An exposed site that mixes hydrocarbon side chains with charged ones poses a double problem: a partner must cover the oily surface without stranding a charge away from water. Here that site lay on the helices and loops of an EF hand family protein from Histomonas meleagridis, and the binder was a nanobody. All structures and binding effects were computed, and none was measured.

The target sequence: MGNSESNSNSESVLDGNINPEYLKKLHEQGIKFTSQEIIHLVNKYRELAGTEDLGGDGRIDEEEFITKMKIPNEKIGKIMYKMLDSDGNGTLDFNEFITGLNNFLPEAPIEEKAHLCFRAYDSDGSGTISKEEIRSMVEISLENNQLMSMDDEHLDKLIADVFEEYDKDGTGELTEDEFLELMKKAPNVLDIFEIDVAALISES

The starting nanobody: EVQLVESGGGVVQPGGSLRLSCVASRINFVLFDMAWYRQTPGNQRDWLATISLVGRTKYADSVKGRFTVSRDNAKNTVYLQMNSLRPEDTALYYCRDDVYGYWGQGTLVTVSS

Folding the sequences together gives this model.
């Protein structure tokens, strides 16, 4: 599927009207946004990337992303930015942008969320996530999703139990497959990586 | 706040079986350690079993081999399978969140001949 072609993206959106063929391509790729949502996201991309050119790679600044996407927790926003910016160079065309945002919808499959989250945390390409990184992820999820925080003693016990179960060779790190298995057992941990599409669209 | 609701209690003959359920709601849920307790009139609640988020279990000696705790995290539900029930198992059964200390309202199990 050659959906990364810059020329298609440039020709597909004109003054708030979307080329029907481009919409069809996006929906065939599994994009869940409606046509009206896509139009508003075009405007958001132009704002973030500082360009009218949808087919060229725009540089999206991490702090601008967090602010303009209305992500209230900066730590969460930094991880979402890494999940979005798959090649790590801070540049995205619109197709990459909307494809990445699709994974922050509530209906996104847990396998895809876990994969992107794993890659965002495995920044050095080691193929593993450390105990400290898992602990941080769980801690942030608890802070965001509950009325009260878990104290360090309970969190340490939880992390110890997780690693005793999933870290087969005792290295203190999980492989991507082990991480996915854990996320399937604790599916709400990844809910922190969601956007409020209605809020984004109402502001633009 | 967590809200826990037990169900599945009832009347059963000695040697019979029951399966209790505990559904957690009103949480952005990561239920960590969940536990089952029981209480007879005039007594303290007795711990029976604990299950961690990852499914690791512990049991009180009085129920080991007869009771099995399990969980379905996608449904926010913890189960207690009770086999080989005895008259002394008659009690009000509670689930509890061992991290935050929330209790359910309980479900009554009566074992009578």
């Amino acid at each position: 599927m050659g959906n990364s072609e810059s020329n298609s993206n440039s020709e597909s959106v004109l003054d708030g009207n979307i080329n029907p063929e481009y919409l069809k391509k996006l929906h065939e790729q599994g994009i869940k946004f409606t046509s009206q949502e896509i139009i508003h996201l075009v405007n958001k991309y132009r704002e973030l990337a500082g360009t009218e050119d949808l087919g060229g790679d725009g540089r999206i600044d991490e702090e601008e992303f967090i602010t303009k996407m209305k992500i209230p927790n900066e730590k969460i926003g930094k991880i979402m930015y890494k999940m979005l910016d798959s090649d790590g160079n801070g540049t995205l065309d619109f197709n990459e942008f909307i494809t990445g945002l699709n994974n922050f919808l509530p209906e996104a499959p847990i396998e895809e969320k876990a994969h992107l989250c794993f890659r965002a945390y495995d920044s050095d390409g080691s193929g593993t996530i450390s105990k400290e990184e898992i602990r941080s992820m769980v801690e942030i999820s608890l802070e965001n999703n509950q009325l009260m925080s878990m104290d360090d003693e309970h969190l340490d016990k939880l992390i110890a139990d997780v690693f005793e179960e999933y870290d087969k060779d005792g290295t203190g790190e999980l492989t991507e497959d082990e991480f996915l298995e854990l996320m399937k057992k604790a599916p709400n941990v990844l809910d922190i990586f969601e956007i409020d599409v209605a809020a984004l669209i109402s502001e633009s | 706040e967590v809200q826990l609701v037990e169900s599945g209690g009832g009347v059963v003959q000695p040697g019979g079986s029951l399966r209790l359920s505990c559904v957690a709601s009103r949480i952005n849920f990561v239920l960590f350690d969940m536990a089952w307790y029981r209480q007879t009139p005039g007594n303290q609640r007795d711990w029976l079993a604990t299950i961690s988020l990852v499914g690791r279990t512990k049991y009180a000696d009085s129920v080991k081999g007869r009771f099995t705790v399990s969980r379905d995290n996608a449904k926010n539900t913890v189960y207690l399978q009770m086999n080989s029930l005895r008259p002394e198992d008659t009690a009000l059964y509670y689930c509890r969140d061992d991290v935050y200390g929330y209790w359910g309202q309980g479900t009554l199990v009566t074992v009578s001949s």

Numbering runs sequentially along each chain, with no antibody scheme applied. At the outset, the binder's F32, L53, V99 and Y100 lay against nonpolar target residues, while its D33 and R56 formed salt bridges.

The first trial made the binder mutations V30->L/V54->A/R56->N/V99->I. V30 had touched the target's N188, V54 its D161, V162, E165 and Y166, and V99 its M150, while R56 had paired with its D161, E164 and E165. The variant was predicted to bind more weakly than the start. No reliable pose emerged. Removing a positive charge from an acidic patch was a plausible cost, though the mutations could not be judged separately.

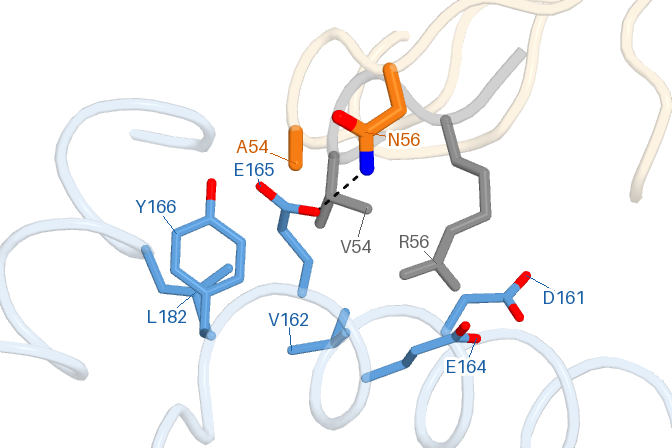
V54->A and R56->N near the target's D161, E164 and E165, with old side chains gray, new ones orange and target residues blue. Only one of the repeated predictions is pictured each time, with dashes for its possible hydrogen bonds; only those that persist from model to model count as bonds in the text.

Next came N28->T in CDR1, where the asparagine had only grazed the target's N145 and N188. Predicted engagement persisted essentially unchanged. The threonine gained a hydrogen bond to N145, but such a bond may merely replace one to water. The starting design was retained.

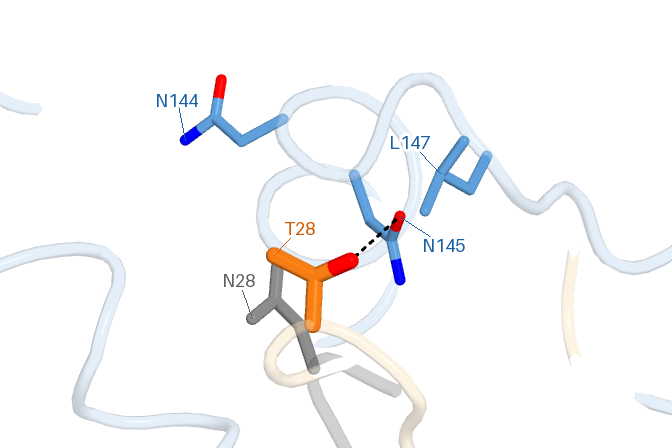
N28->T beside the target's N144, N145 and L147.

In N28->H/F29->N/F32->L/Y100->L, the same asparagine changed along with three aromatic residues. F29 had bonded through its backbone to the target's N188, F32 had rested on its L142 and M150, and Y100 on its M148. The interaction was predicted to be disfavoured. The variant could not be placed with confidence; reduced nonpolar coverage may have contributed, but no single mutation could be blamed.

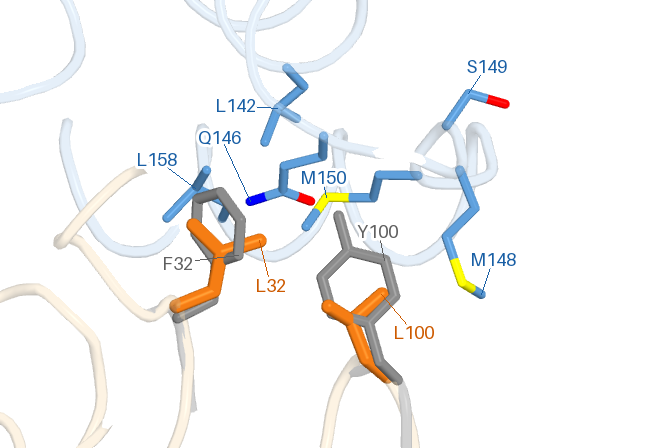
Y100->L and F32->L, laid onto the earlier design's pose, near the target's L142, M148 and M150.

V54->I added one carbon to the CDR2 valine lying against the target's D161, V162, E165 and Y166. Computed binding deteriorated, and the pose became uncertain. This suggested little tolerance for extra bulk there.

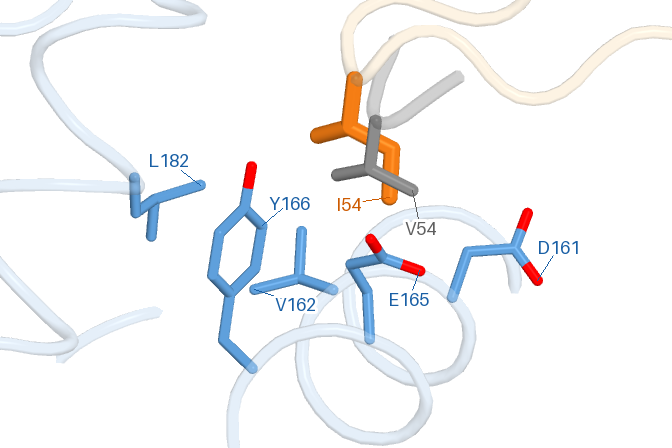
V54->I among the target's D161, V162, E165 and Y166.

L31->F/G55->D altered two binder residues that had made no steady contact. According to the prediction, this variant bound better than the start, and it became the best design so far. F31 reached the target's V138, S141, L142, L158 and V189, and D55 formed a salt bridge with its K185, although the binder's L53 lost contact with A186 and its V54 with V162. A ring on a nonpolar patch and an acid beside a lysine both made chemical sense, and either could have supplied the gain.

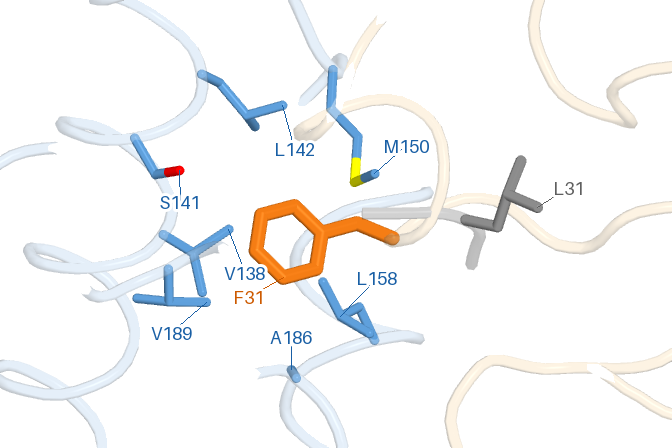
L31->F with the target's V138, S141, L142, L158 and V189.

On this new background came D33->E/L53->D. D33 had paired with the target's K157, and L53 had lain on its L158. The pair was a weaker predicted hit than the best design so far. E33 held no steady contact despite keeping its charge, and D53 sat against L158, close to the target's like-charged D161. The binder's R56 also lost its bridge to E164, and F31 traded L142 for L182 and A186. Lost ion pairs and repulsion between acids were likely costs.

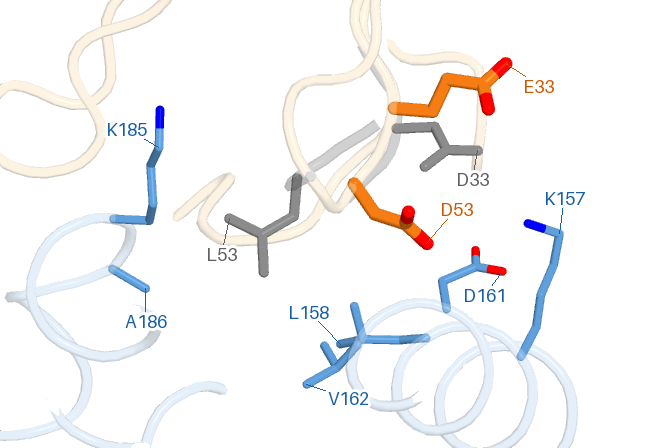
L53->D and D33->E near the target's K157, L158 and D161.

R26->K exchanged one positive side chain for another where the binder only brushed the target's N145. The mutation was classed as neutral for predicted affinity and was not kept. Lysine made the same marginal contact, so little seemed to depend on the choice.

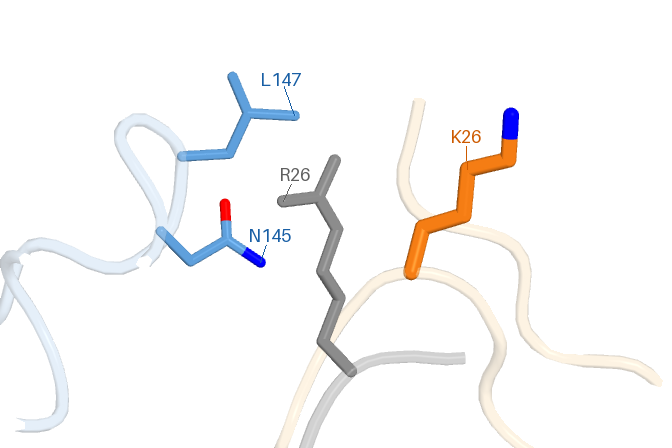
R26->K near the target's N145 and L147.

The next trial combined F29->M/F32->Y/V54->R/Y100->L. In the best design so far, F29 had no steady partner, F32 touched the target's M148 and M150, and V54 its D161 and E165. Y100 lay on the target's M148 and S149 and hydrogen bonded to the backbone of the latter. Modelled engagement waned sharply, leaving no trustworthy pose. Arginine might have been too large at 54 despite the nearby acids, and leucine could not supply a side-chain hydrogen bond at 100, but neither effect was isolated.

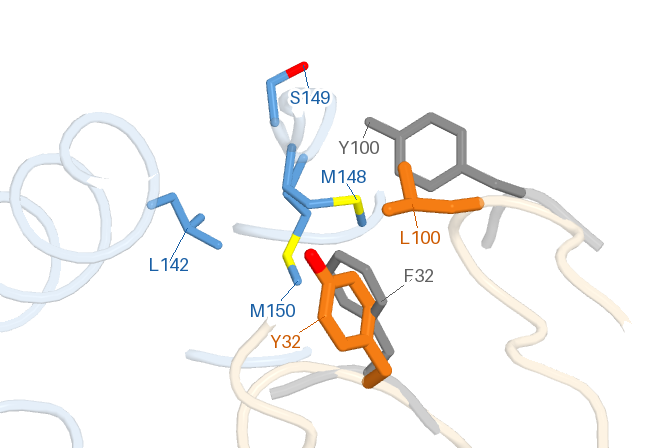
Y100->L and F32->Y, laid onto the earlier design's pose, by the target's L142, M148, S149 and M150.

S52->V/K58->N changed two CDR2 residues, neither in steady contact with the target. The interaction was expected to be disfavoured relative to the best design so far. No dependable pose was found, and the earlier contacts offered no explanation.

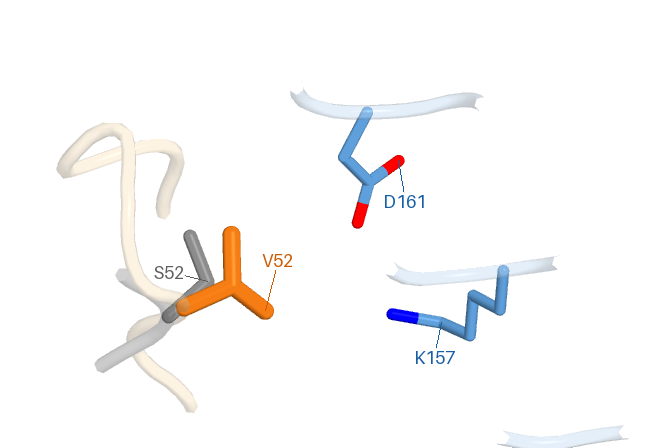
S52->V with the target's K157 and D161.

S52->V was then tried alone, again replacing a serine with no steady partner. Predicted binding deteriorated greatly, and the pose was again unresolved. Valine was thus sufficient for a loss, perhaps because the small, polar serine supported the shape of CDR2.

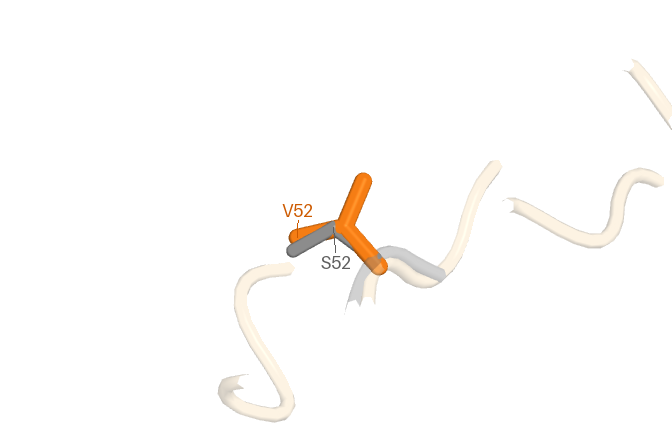
S52->V, with no target residue close enough to be drawn.

In I27->F/V30->A/F31->Y/D55->N, the first two residues had lacked steady contacts, whereas F31 had occupied the patch around the target's V138, L142, L158 and V189, and D55 had paired with its K185. According to the prediction, the variant bound far worse than the best design so far. It had no convincing pose. A hydroxyl among hydrocarbons and a neutralised salt bridge were both possible penalties, though their shares remained unknown.

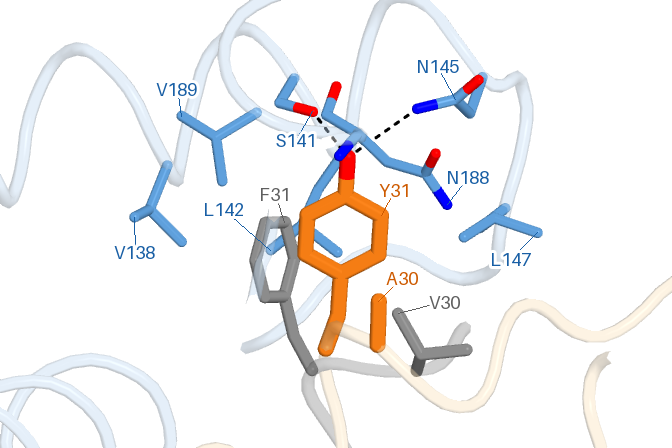
F31->Y and V30->A near the target's V138, L142, N188 and V189.

F32->P replaced the CDR1 ring that rested on the target's M148 and M150. The variant was a far stronger predicted hit and became the best design so far. Proline scarcely reached M150, and the binder's V54 regained the target's V162, which hardly explained so large a gain. Proline restricts the backbone and may have held the neighbouring F31 and D33 in a useful arrangement. Leucine and tyrosine, tried here only alongside other mutations, offer no such restraint.

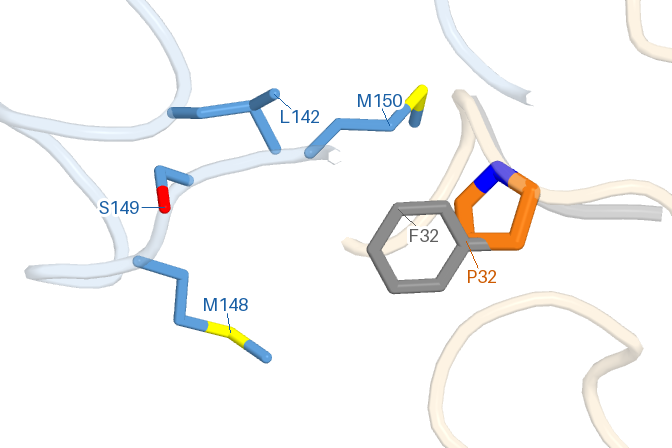
F32->P beside the target's L142, M148 and M150.

N28->G/L53->F/K58->N/Y100->W followed. N28 had by then come to rest on the target's N188, L53 touched its L158, K58 had no steady partner, and Y100 held its M148 and S149. The set was classed as enhancing predicted affinity, and all four mutations were carried forward. F53 spread across the target's L158, V162, L182, K185 and A186, while W100 added L142 and kept the hydrogen bond to the backbone of S149. G28 barely met the target and N58 made no steady contact. Elsewhere, the binder's A74 gained a backbone hydrogen bond to N188, and its V54 left V162 and Y166. Broader coverage by the larger rings was the likeliest benefit, though this trial could not apportion credit.

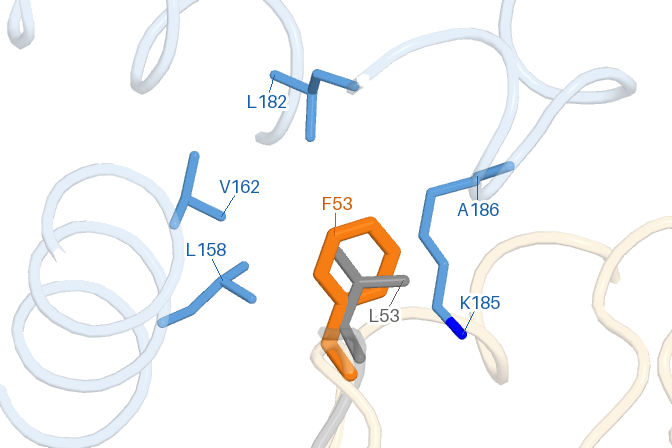
L53->F among the target's L158, V162, L182, K185 and A186.

F53->V put a small branched side chain in place of the ring spanning the target's L158, V162, L182, K185 and A186. Computed engagement waned steeply. Valine only skimmed L158, V162 and K185, and the binder's R26 and I27 lost their holds on Q146 and N188, though a few new contacts appeared elsewhere. Together with the leucine and aspartate variants, this suggested that the position rewarded a large nonpolar group.

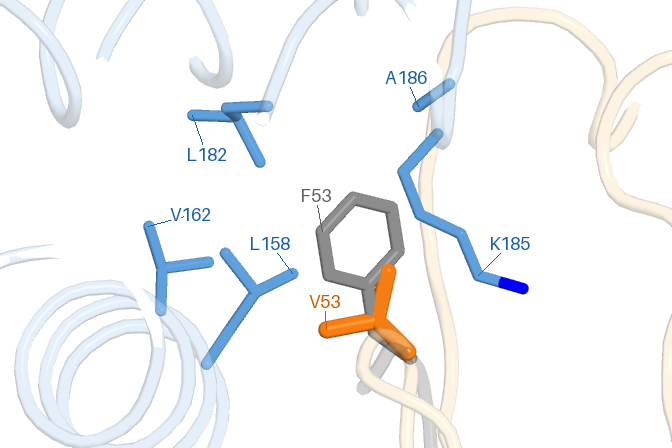
F53->V with the target's L158, V162, L182, K185 and A186.

I27->L swapped isomers at a binder position that now lay against the target's N188. The interaction was predicted to be about unaffected, and isoleucine was retained. Leucine made the same contact, so the branching appeared to matter little.

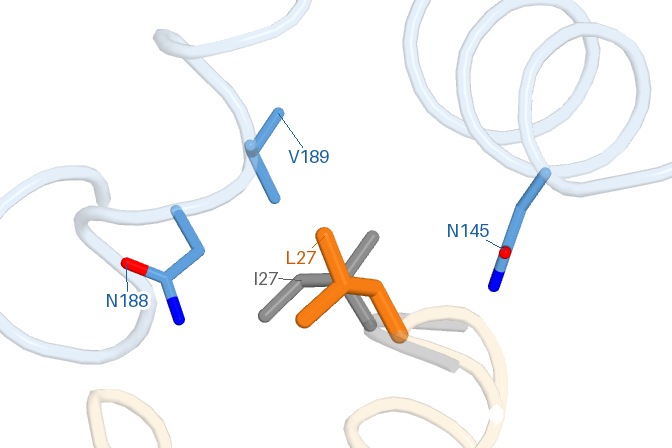
I27->L near the target's N145, N188 and V189.

The best design overall carried N28->G/L31->F/F32->P/L53->F/G55->D/K58->N/Y100->W. It was predicted to bind far better than the start, with a confidently modelled interface.

Its sequence: EVQLVESGGGVVQPGGSLRLSCVASRIGFVFPDMAWYRQTPGNQRDWLATISFVDRTNYADSVKGRFTVSRDNAKNTVYLQMNSLRPEDTALYYCRDDVWGYWGQGTLVTVSS

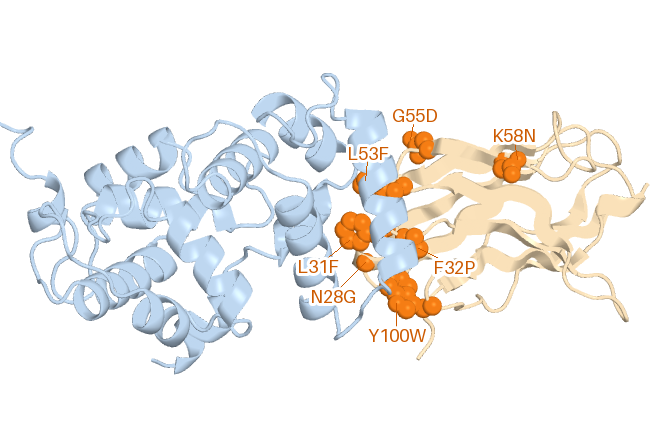
The whole final complex, with the target pale blue, the binder pale orange and side chains that differ from the start as orange spheres.

For this target, the predictions favoured aromatic coverage of the nonpolar surface: the binder's F31 against the target's V138, L142, L158 and V189, F53 against its L158, V162, L182 and A186, and W100 against its L142 and M148, with a hydrogen bond to the backbone of S149. Around these they favoured matched charges, with the binder's D33 facing K157, D55 facing K185, and R56 facing D161, E164 and E165. Single mutations gave the firmest support, which went to proline at 32, serine at 52, phenylalanine at 53 and valine at 54, while conservative swaps at 26, 27 and 28 changed little. The predictions argued against valine at 52 or 53 and added bulk at 54. Less certainly, since these came in combinations, they argued against an acid at 53, tyrosine at 31, leucine at 100, and disturbing the salt bridges.